The target was a four helix bundle protein from Gammaproteobacteria.

Target sequence: MSSEGATIRSYRDLVAWQQAMRLVESVYALVSLLPADERFGLASQLRRSAVSIPSNIAEGHARESTKEFIRYIAIARGSLAELETQLELMSRLKMTEAGQLDQTLSCCDELGRILRGLRKSLDNKLEAAHQ

Starting minibinder sequence: QSPFQRLAGILSNKEVAEVFNILYREWVESGGSSSSSSEEEEEEEEELIELLQGERAIRLLERKLAARQ

Modelled complex:
Amino acid sequence: MSSEGATIRSYRDLVAWQQAMRLVESVYALVSLLPADERFGLASQLRRSAVSIPSNIAEGHARESTKEFIRYIAIARGSLAELETQLELMSRLKMTEAGQLDQTLSCCDELGRILRGLRKSLDNKLEAAHQ
Amino acid sequence: QSPFQRLAGILSNKEVAEVFNILYREWVESGGSSSSSSEEEEEEEEELIELLQGERAIRLLERKLAARQ
């Protein structure tokens, strides 16, 4: 019957983590289309913001406290907002052609819904503990 | 206190998150996550939140509790 080795891999089972990893892949594909002179500017910031999201989801889950998990989800949502801002900057600065951001923005919207839904589930758990 | 809140309070973060995983994937498979506009996006989010509070969610939480045996 099962072993106790699953704790390290449990965040990998989270839909939030899986979708955040897909968002990272989408961001990396997108920034590969940017001119070389942007490699150290916005492209670097986009990658950093994107990588932060799954990292914080995994860290929050590993802490096992419901309150801490919720806190780390909030940090991940902050990084998502930062990434969305950077993507909007790309559009306003005309660094991409029409439609090039659609997939990445769709990933952001989906992840936003997931993080809010997961947060709601954990809020319900936390509220029960305070009753 | 709702049945959902009571069951979620007994279960671990992992178990609650696993139930959320199942509900989200079922919602996507039923066509819930195919938004193309901001108005549809808000409706989809409301549908997802409603699902988390419904009978299916409660049954999934009950299954997690029973599986602890």
């Amino acid at each position: 019957m099962s072993s106790e080795g699953a704790t390290i891999r449990s965040y990998r089972d989270l839909v939030a983590w899986q979708q955040a990893m897909r968002l990272v892949e989408s961001v990396y594909a997108l920034v590969s289309l940017l001119p070389a002179d942007e490699r150290f500017g916005l492209a670097s910031q986009l990658r950093r913001s994107a990588v932060s999201i799954p990292s914080n989801i995994a860290e929050g889950h590993a802490r096992e406290s419901t309150k801490e998990f919720i806190r780390y989800i909030a940090i991940a949502r902050g990084s998502l907002a930062e990434l969305e801002t950077q993507l909007e900057l790309m559009s306003r600065l005309k660094m991409t052609e029409a439609g090039q951001l659609d997939q990445t923005l769709s990933c952001c919207d989906e992840l936003g819904r997931i993080l809010r839904g997961l947060r709601k589930s954990l809020d319900n758990k936390l509220e029960a503990a305070h009753q | 206190q709702s049945p959902f809140q009571r069951l979620a309070g007994i279960l671990s973060n992992k178990e609650v998150a696993e139930v959320f995983n199942i509900l989200y994937r079922e919602w996507v498979e039923s066509g819930g996550s195919s938004s193309s506009s901001s108005e549809e996006e808000e409706e989809e989010e409301e549908e997802l939140i409603e699902l988390l509070q419904g009978e299916r969610a409660i049954r999934l939480l009950e299954r997690k509790l029973a599986a602890r045996q």

However plausible, the structures and binding effects described here were computed, not measured.

## Variant 1: Q5N

The predicted verdict on Q5N was essentially unchanged binding. Gln5, in the binder's first helix, hydrogen-bonded to target Glu127. The shorter asparagine kept that bond and also rested against target Asn124, without evident benefit. The starting design remained the baseline.

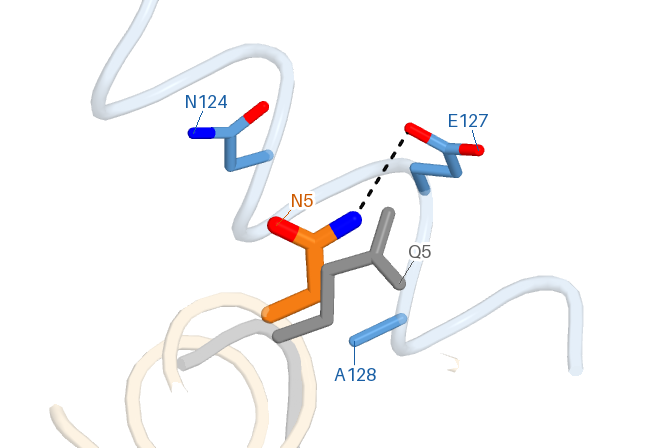
Q5N near target Asn124, Glu127 and Ala128, with the old side chain gray, the new one orange and target residues blue. Here and below, any dashes link polar atoms that lie close in one sampled model; the discussion ignores those that don't recur across predictions.

## Variant 2: A17Y

There was reason to expect that A17Y made binding far weaker. Ala17, in the binder's second helix, only grazed target Leu14 and Leu118. With tyrosine, the complex could not be modelled reliably, perhaps because the ring was too large for this nonpolar space. Alanine stayed.

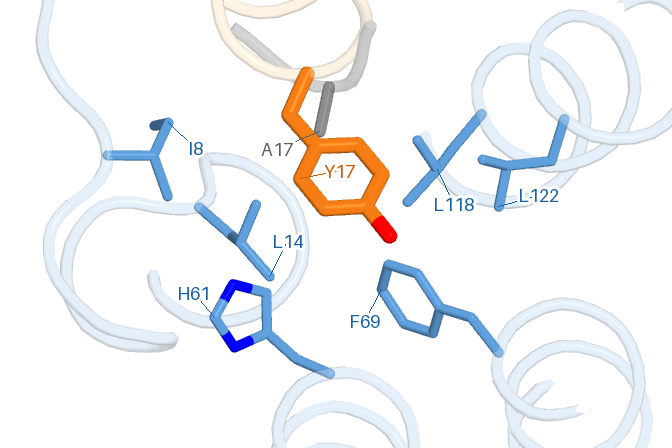
A17Y among target Leu14, His61, Phe69 and Leu118.

## Variant 3: Y24M

Following Y24M, the complex showed greatly impaired predicted binding. Tyr24, in the binder's second helix, lay against target Val15, Glu110 and Ile114 and hydrogen-bonded to Glu110. Methionine gave no dependable structure and was dropped. It lacks both the flat ring and the hydroxyl, and either loss may have mattered.

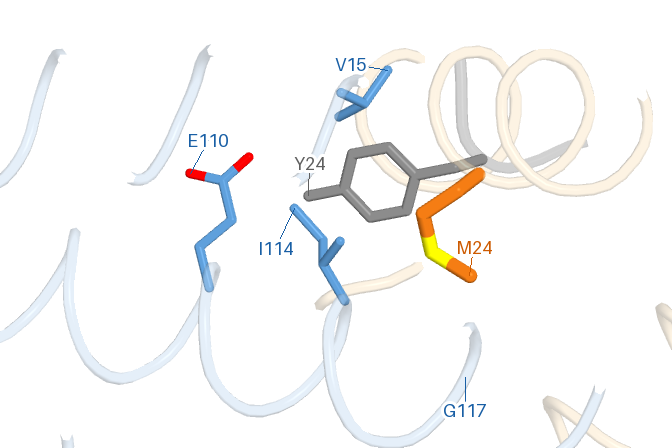
Y24M beside target Val15, Glu110 and Ile114.

## Variant 4: Q5H/V16Q

In the Q5H/V16Q variant, predicted binding was far weaker than in the baseline. Binder Gln5 had bonded to target Glu127, while Val16, in the binder's second helix, had touched target Ser121 and Lys125. The new arrangement was uncertain. A longer, polar side chain may have fitted poorly in place of valine, but neither substitution was tested alone, and neither was kept.

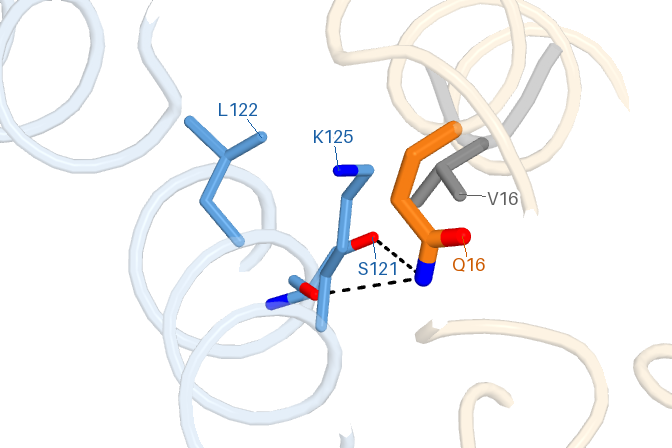
V16Q beside target Ser121, Leu122 and Lys125.

## Variant 5: S12R

All told, the S12R variant was predicted to bind much as before. Ser12, in the loop after the binder's first helix, brushed target Lys125. Arginine did no more, and its positive charge brought no apparent penalty. The baseline stood.

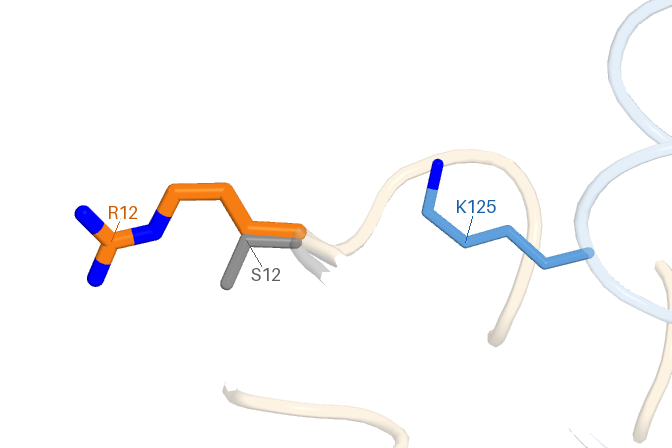
S12R near target Lys125.

## Variant 6: A8M/E41S

The computed verdict on A8M/E41S was greatly improved binding. In the binder's first helix, Ala8 had contacted target Lys125, whereas the longer methionine also reached Ser121 and Asn124. In its third helix, Glu41 had pressed against the like charge of target Asp109, whereas serine made no persistent contact. Elsewhere, binder Lys14 met target Ile8, and binder Glu18 hydrogen-bonded to that residue's backbone.

Fuller packing and relief of repulsion were both plausible causes, but their contributions could not be separated. The pair entered the baseline.

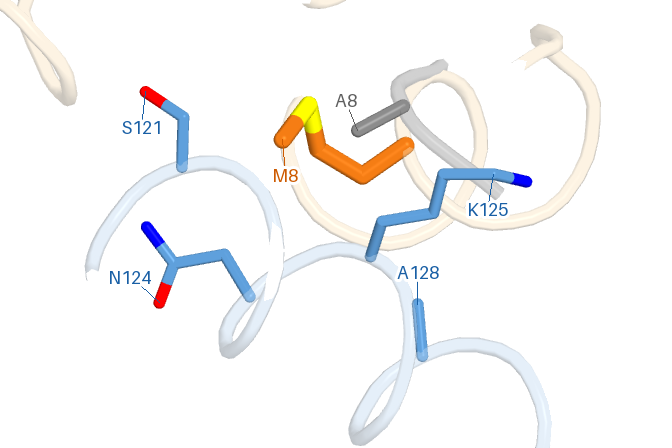
A8M beside target Ser121, Asn124 and Lys125.

## Variant 7: S38G

There was reason to expect that S38G made binding neither appreciably stronger nor weaker. Neither residue engaged the target steadily from this position in the binder's third helix, and serine was retained.

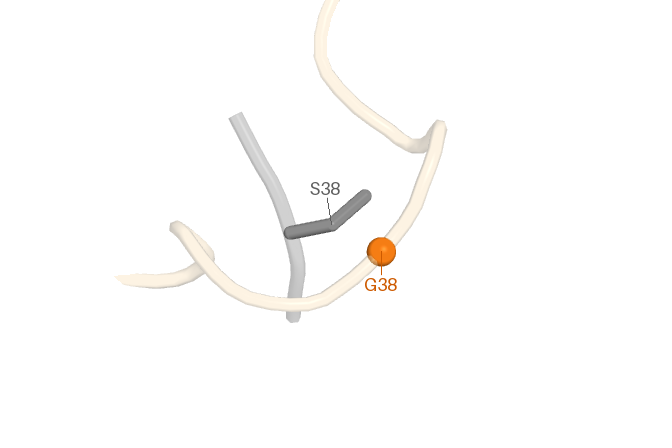
S38G, with no target residue close enough to be drawn.

## Variant 8: L48Q

Following L48Q, the complex showed severely impaired predicted binding. Leu48, in the binder's third helix, only skimmed target Arg113, and the variant could not be placed with confidence. So light a contact did not explain the loss; leucine may instead have supported the binder's own fold. It was kept.

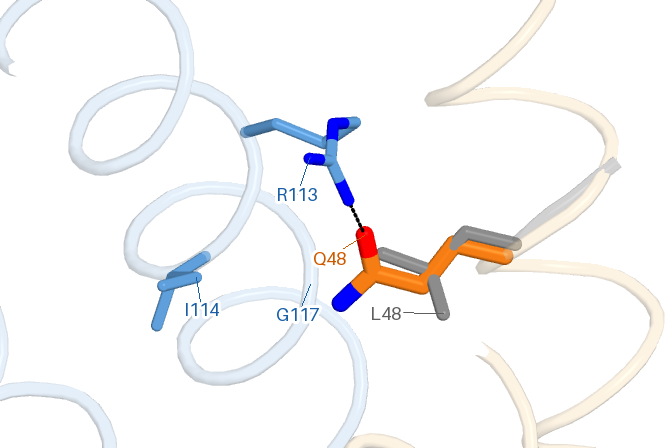
L48Q near target Arg113, Ile114 and Gly117.

## Variant 9: K14A

In the K14A variant, modelled binding was about as strong as in the baseline. Lys14, in the binder's second helix, leaned on target Ile8, which alanine scarcely reached. That packing therefore seemed dispensable, although the baseline kept its lysine.

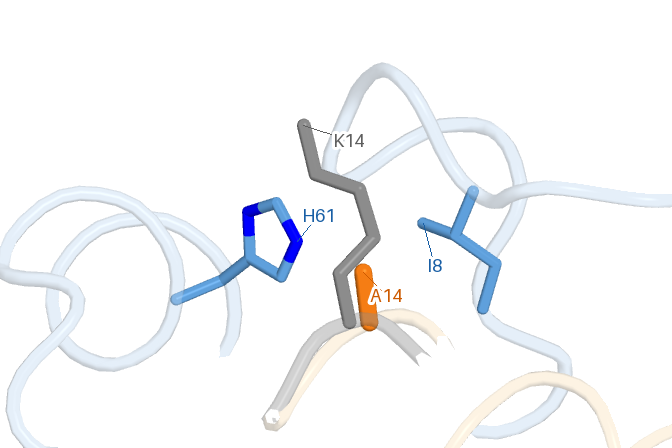
K14A near target Ile8 and His61.

## Variant 10: N13F

All told, the N13F variant was predicted to bind more strongly. Asn13, at the start of the binder's second helix, had hydrogen-bonded to target Thr66 and the backbone of Glu64 and Ser65, while touching Thr66 and Phe69. Phenylalanine gave up those bonds but spread across target Glu64, Ser65, Thr66, Phe69 and Lys125.

Binder Met8 also gained a backbone hydrogen bond to target Lys125, and binder Lys14 left target Ile8 for a salt bridge with Glu64. Broad aromatic packing, with these adjustments, apparently outweighed the lost bonds. N13F was carried forward.

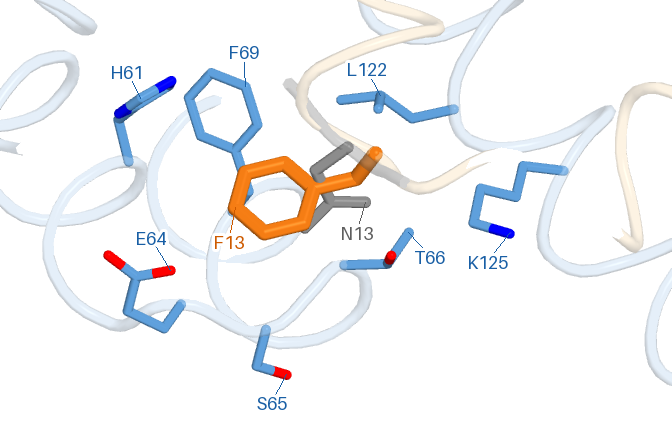
N13F among target Glu64, Ser65, Thr66, Phe69 and Lys125.

## Variant 11: Q5A

The predicted verdict on Q5A was little change in binding. By this stage binder Gln5 merely brushed target Ala128, and alanine made similarly faint contact with Ala128 and Gln131. As with Q5N, the side chain seemed to matter little, and the baseline stood.

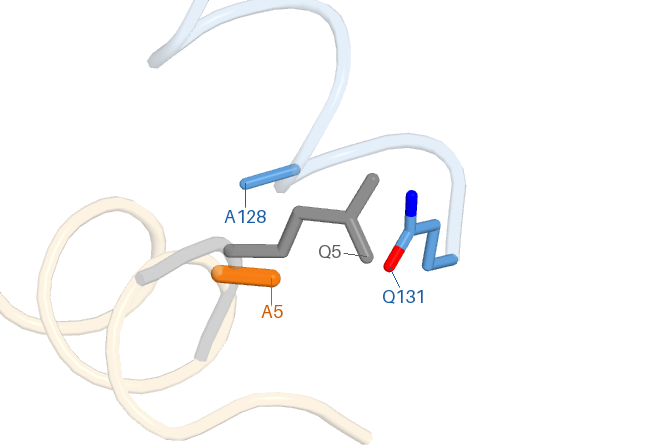
Q5A near target Ala128 and Gln131.

## Variant 12: G9W/F20I

There was reason to expect that G9W/F20I made binding much weaker. Gly9, in the binder's first helix, had grazed target Lys125 and Ala128, while Phe20, in its second, had covered target Ile114, Gly117 and Leu118. No trustworthy model of the variant emerged. Tryptophan may have crowded the interface, or isoleucine may have failed to fill the hollow over Gly117; the pair could not distinguish these causes. Both were discarded.

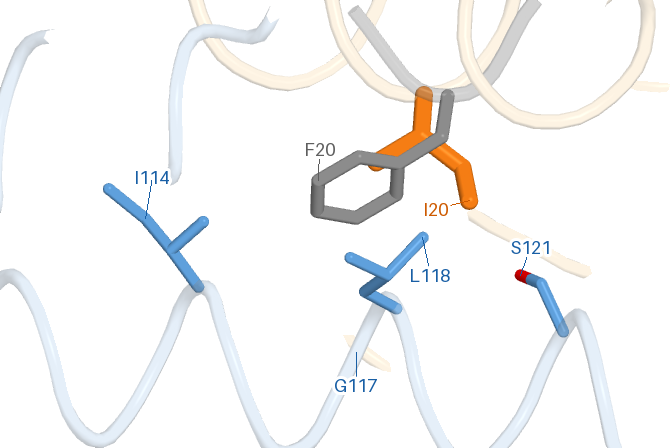
F20I beside target Ile114, Gly117 and Leu118.

## Variant 13: F13Y

Following F13Y, the complex showed roughly unchanged predicted binding. Tyrosine preserved the packing of binder Phe13, added contact with target His61, and hydrogen-bonded to the backbone of His61 and Glu64. Those bonds may only have repaid the cost of removing the hydroxyl from water. Phenylalanine stayed.

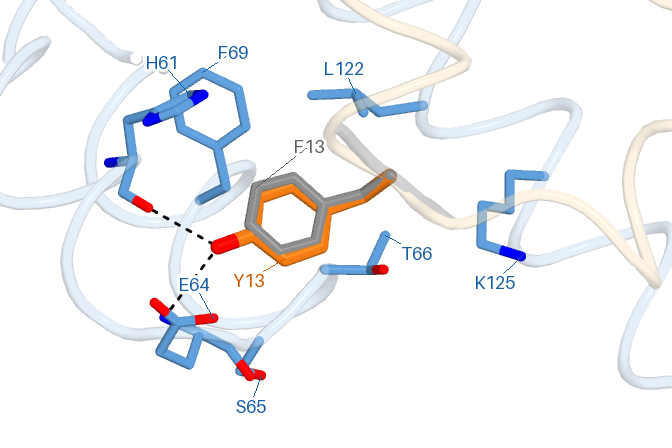
F13Y among target His61, Glu64, Thr66 and Phe69.

## Variant 14: L11Q/F13Q

In the L11Q/F13Q variant, computed binding was weaker than in the baseline. Binder loop residue Leu11 had made a backbone hydrogen bond to target Lys125, which Gln11 hardly touched. Binder Gln13 hydrogen-bonded to target Thr66 and still met Phe69, but lacked the ring's wider coverage.

Binder Met8 lost its bond to target Lys125, binder Lys14 returned from target Glu64 to Ile8, and binder Arg25 gained a bond to the backbone of target Gly5. The result fitted an aromatic preference at position 13, though L11Q may have contributed. Neither was kept.

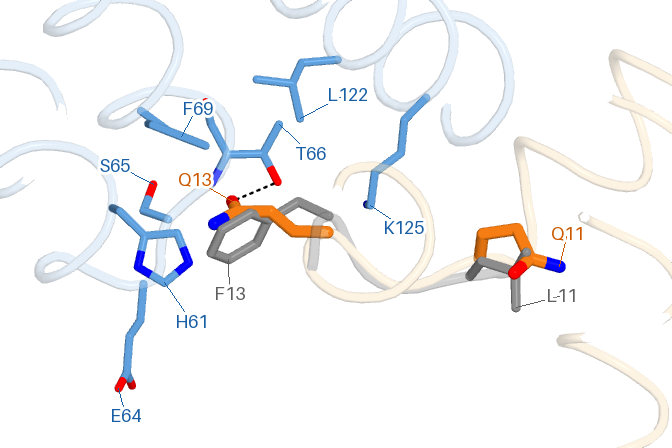
L11Q/F13Q near target Glu64, Thr66, Phe69 and Lys125.

## Variant 15: A17L

All told, the A17L variant was predicted to bind more tightly. Where binder Ala17 had made only glancing contacts, leucine settled against target Leu14 and Phe69, and binder Phe13 gained contact with target Leu122. Binder Met8 and Val16 lost their packing against target Ser121, and binder Lys14 lost its salt bridge. Leucine seemed to fill a nonpolar gap that had not suited tyrosine, outweighing those losses. It joined the baseline.

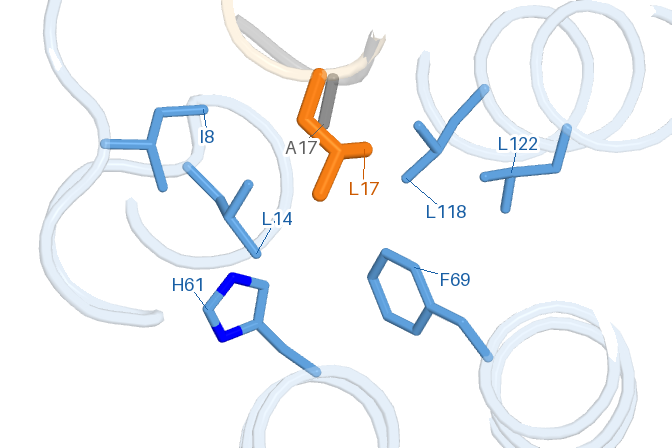
A17L among target Leu14, Phe69, Leu118 and Leu122.

## Variant 16: E18F

The modelled verdict on E18F was reduced binding. Glu18, in the binder's second helix, lay along target Ala6, Thr7 and Ile8 and hydrogen-bonded to the Ile8 backbone. Phenylalanine kept the packing but not the bond. Binder Ile22 also lost contact with target Ala6, although binder Lys14 regained its salt bridge with target Glu64. This stretch of backbone probably preferred a polar partner, and glutamate stayed.

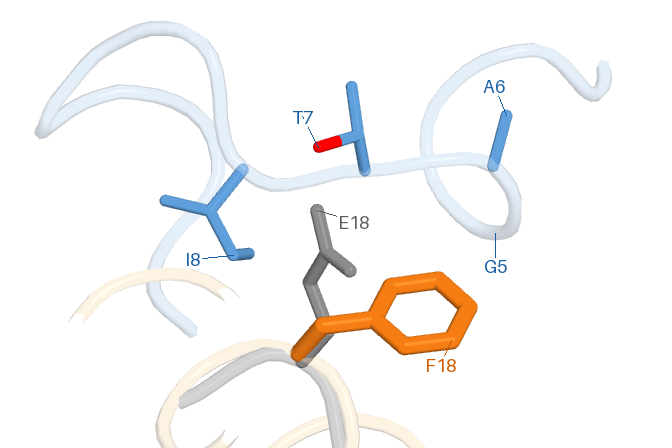
E18F beside target Ala6, Thr7 and Ile8.

## Variant 17: L17Y

There was reason to expect that L17Y made binding far weaker. Tyrosine still touched target Leu14, but exchanged Phe69 for packing and a hydrogen bond with His61. Binder Val16 regained target Ser121, while binder Phe13 lost target Leu122 and binder Glu18 lost both its bond and its packing with target Ile8. Consistent with A17Y, the ring seemed too bulky to fit without displacing its neighbours. Leucine was retained.

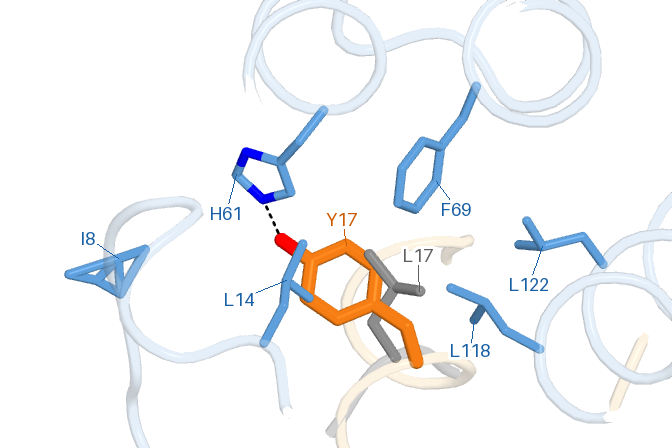
L17Y among target Ile8, Leu14, His61 and Phe69.

## The final design and the target's preferences

The best design carried A8M/N13F/A17L/E41S. Its interface was modelled with confidence, and it was predicted to bind far better than the starting design.

Final sequence: QSPFQRLMGILSFKEVLEVFNILYREWVESGGSSSSSSEESEEEEEELIELLQGERAIRLLERKLAARQ

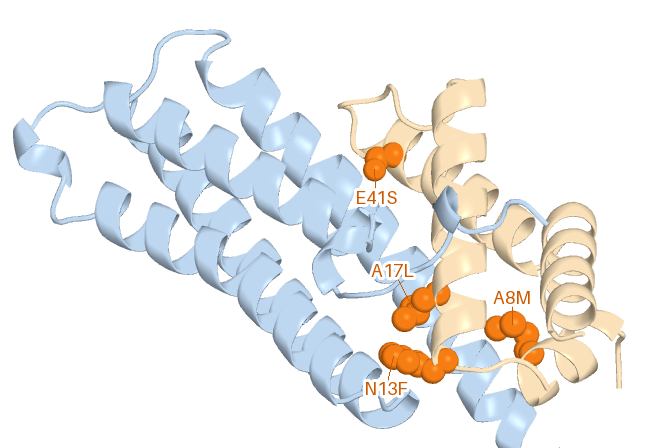
The final complex, with the target pale blue, the binder pale orange and the A8M/N13F/A17L/E41S side chains as orange spheres.

The predictions favored a closely fitted, largely nonpolar face on the binder's second helix: phenylalanine or tyrosine at position 13 beside target Thr66 and Phe69, and leucine at 17 against target Leu14 and Phe69. Binder Phe20 covered target Gly117, and binder Tyr24 combined packing with a bond to target Glu110. Alongside, binder Glu18 and the untested Asn21 supplied polar partners for the target's backbone.

The other helices flanked this face. The predictions favored methionine at binder position 8, against target Asn124 and Lys125, together with serine at 41, which in the final model hydrogen-bonded to target Arg113. Binder Glu44 and Glu45, never varied, formed salt bridges with target Arg113 and Arg116, respectively. Single substitutions at binder positions 5, 12, 14 and 38 made little difference.

The predictions disfavored tyrosine at binder position 17, phenylalanine at 18, methionine at 24 and glutamine at 48, as well as the pairs Q5H/V16Q, G9W/F20I and L11Q/F13Q, and possibly an acidic residue beside target Asp109. Overall, they favored side chains that fitted the available space over those that merely added hydrogen bonds.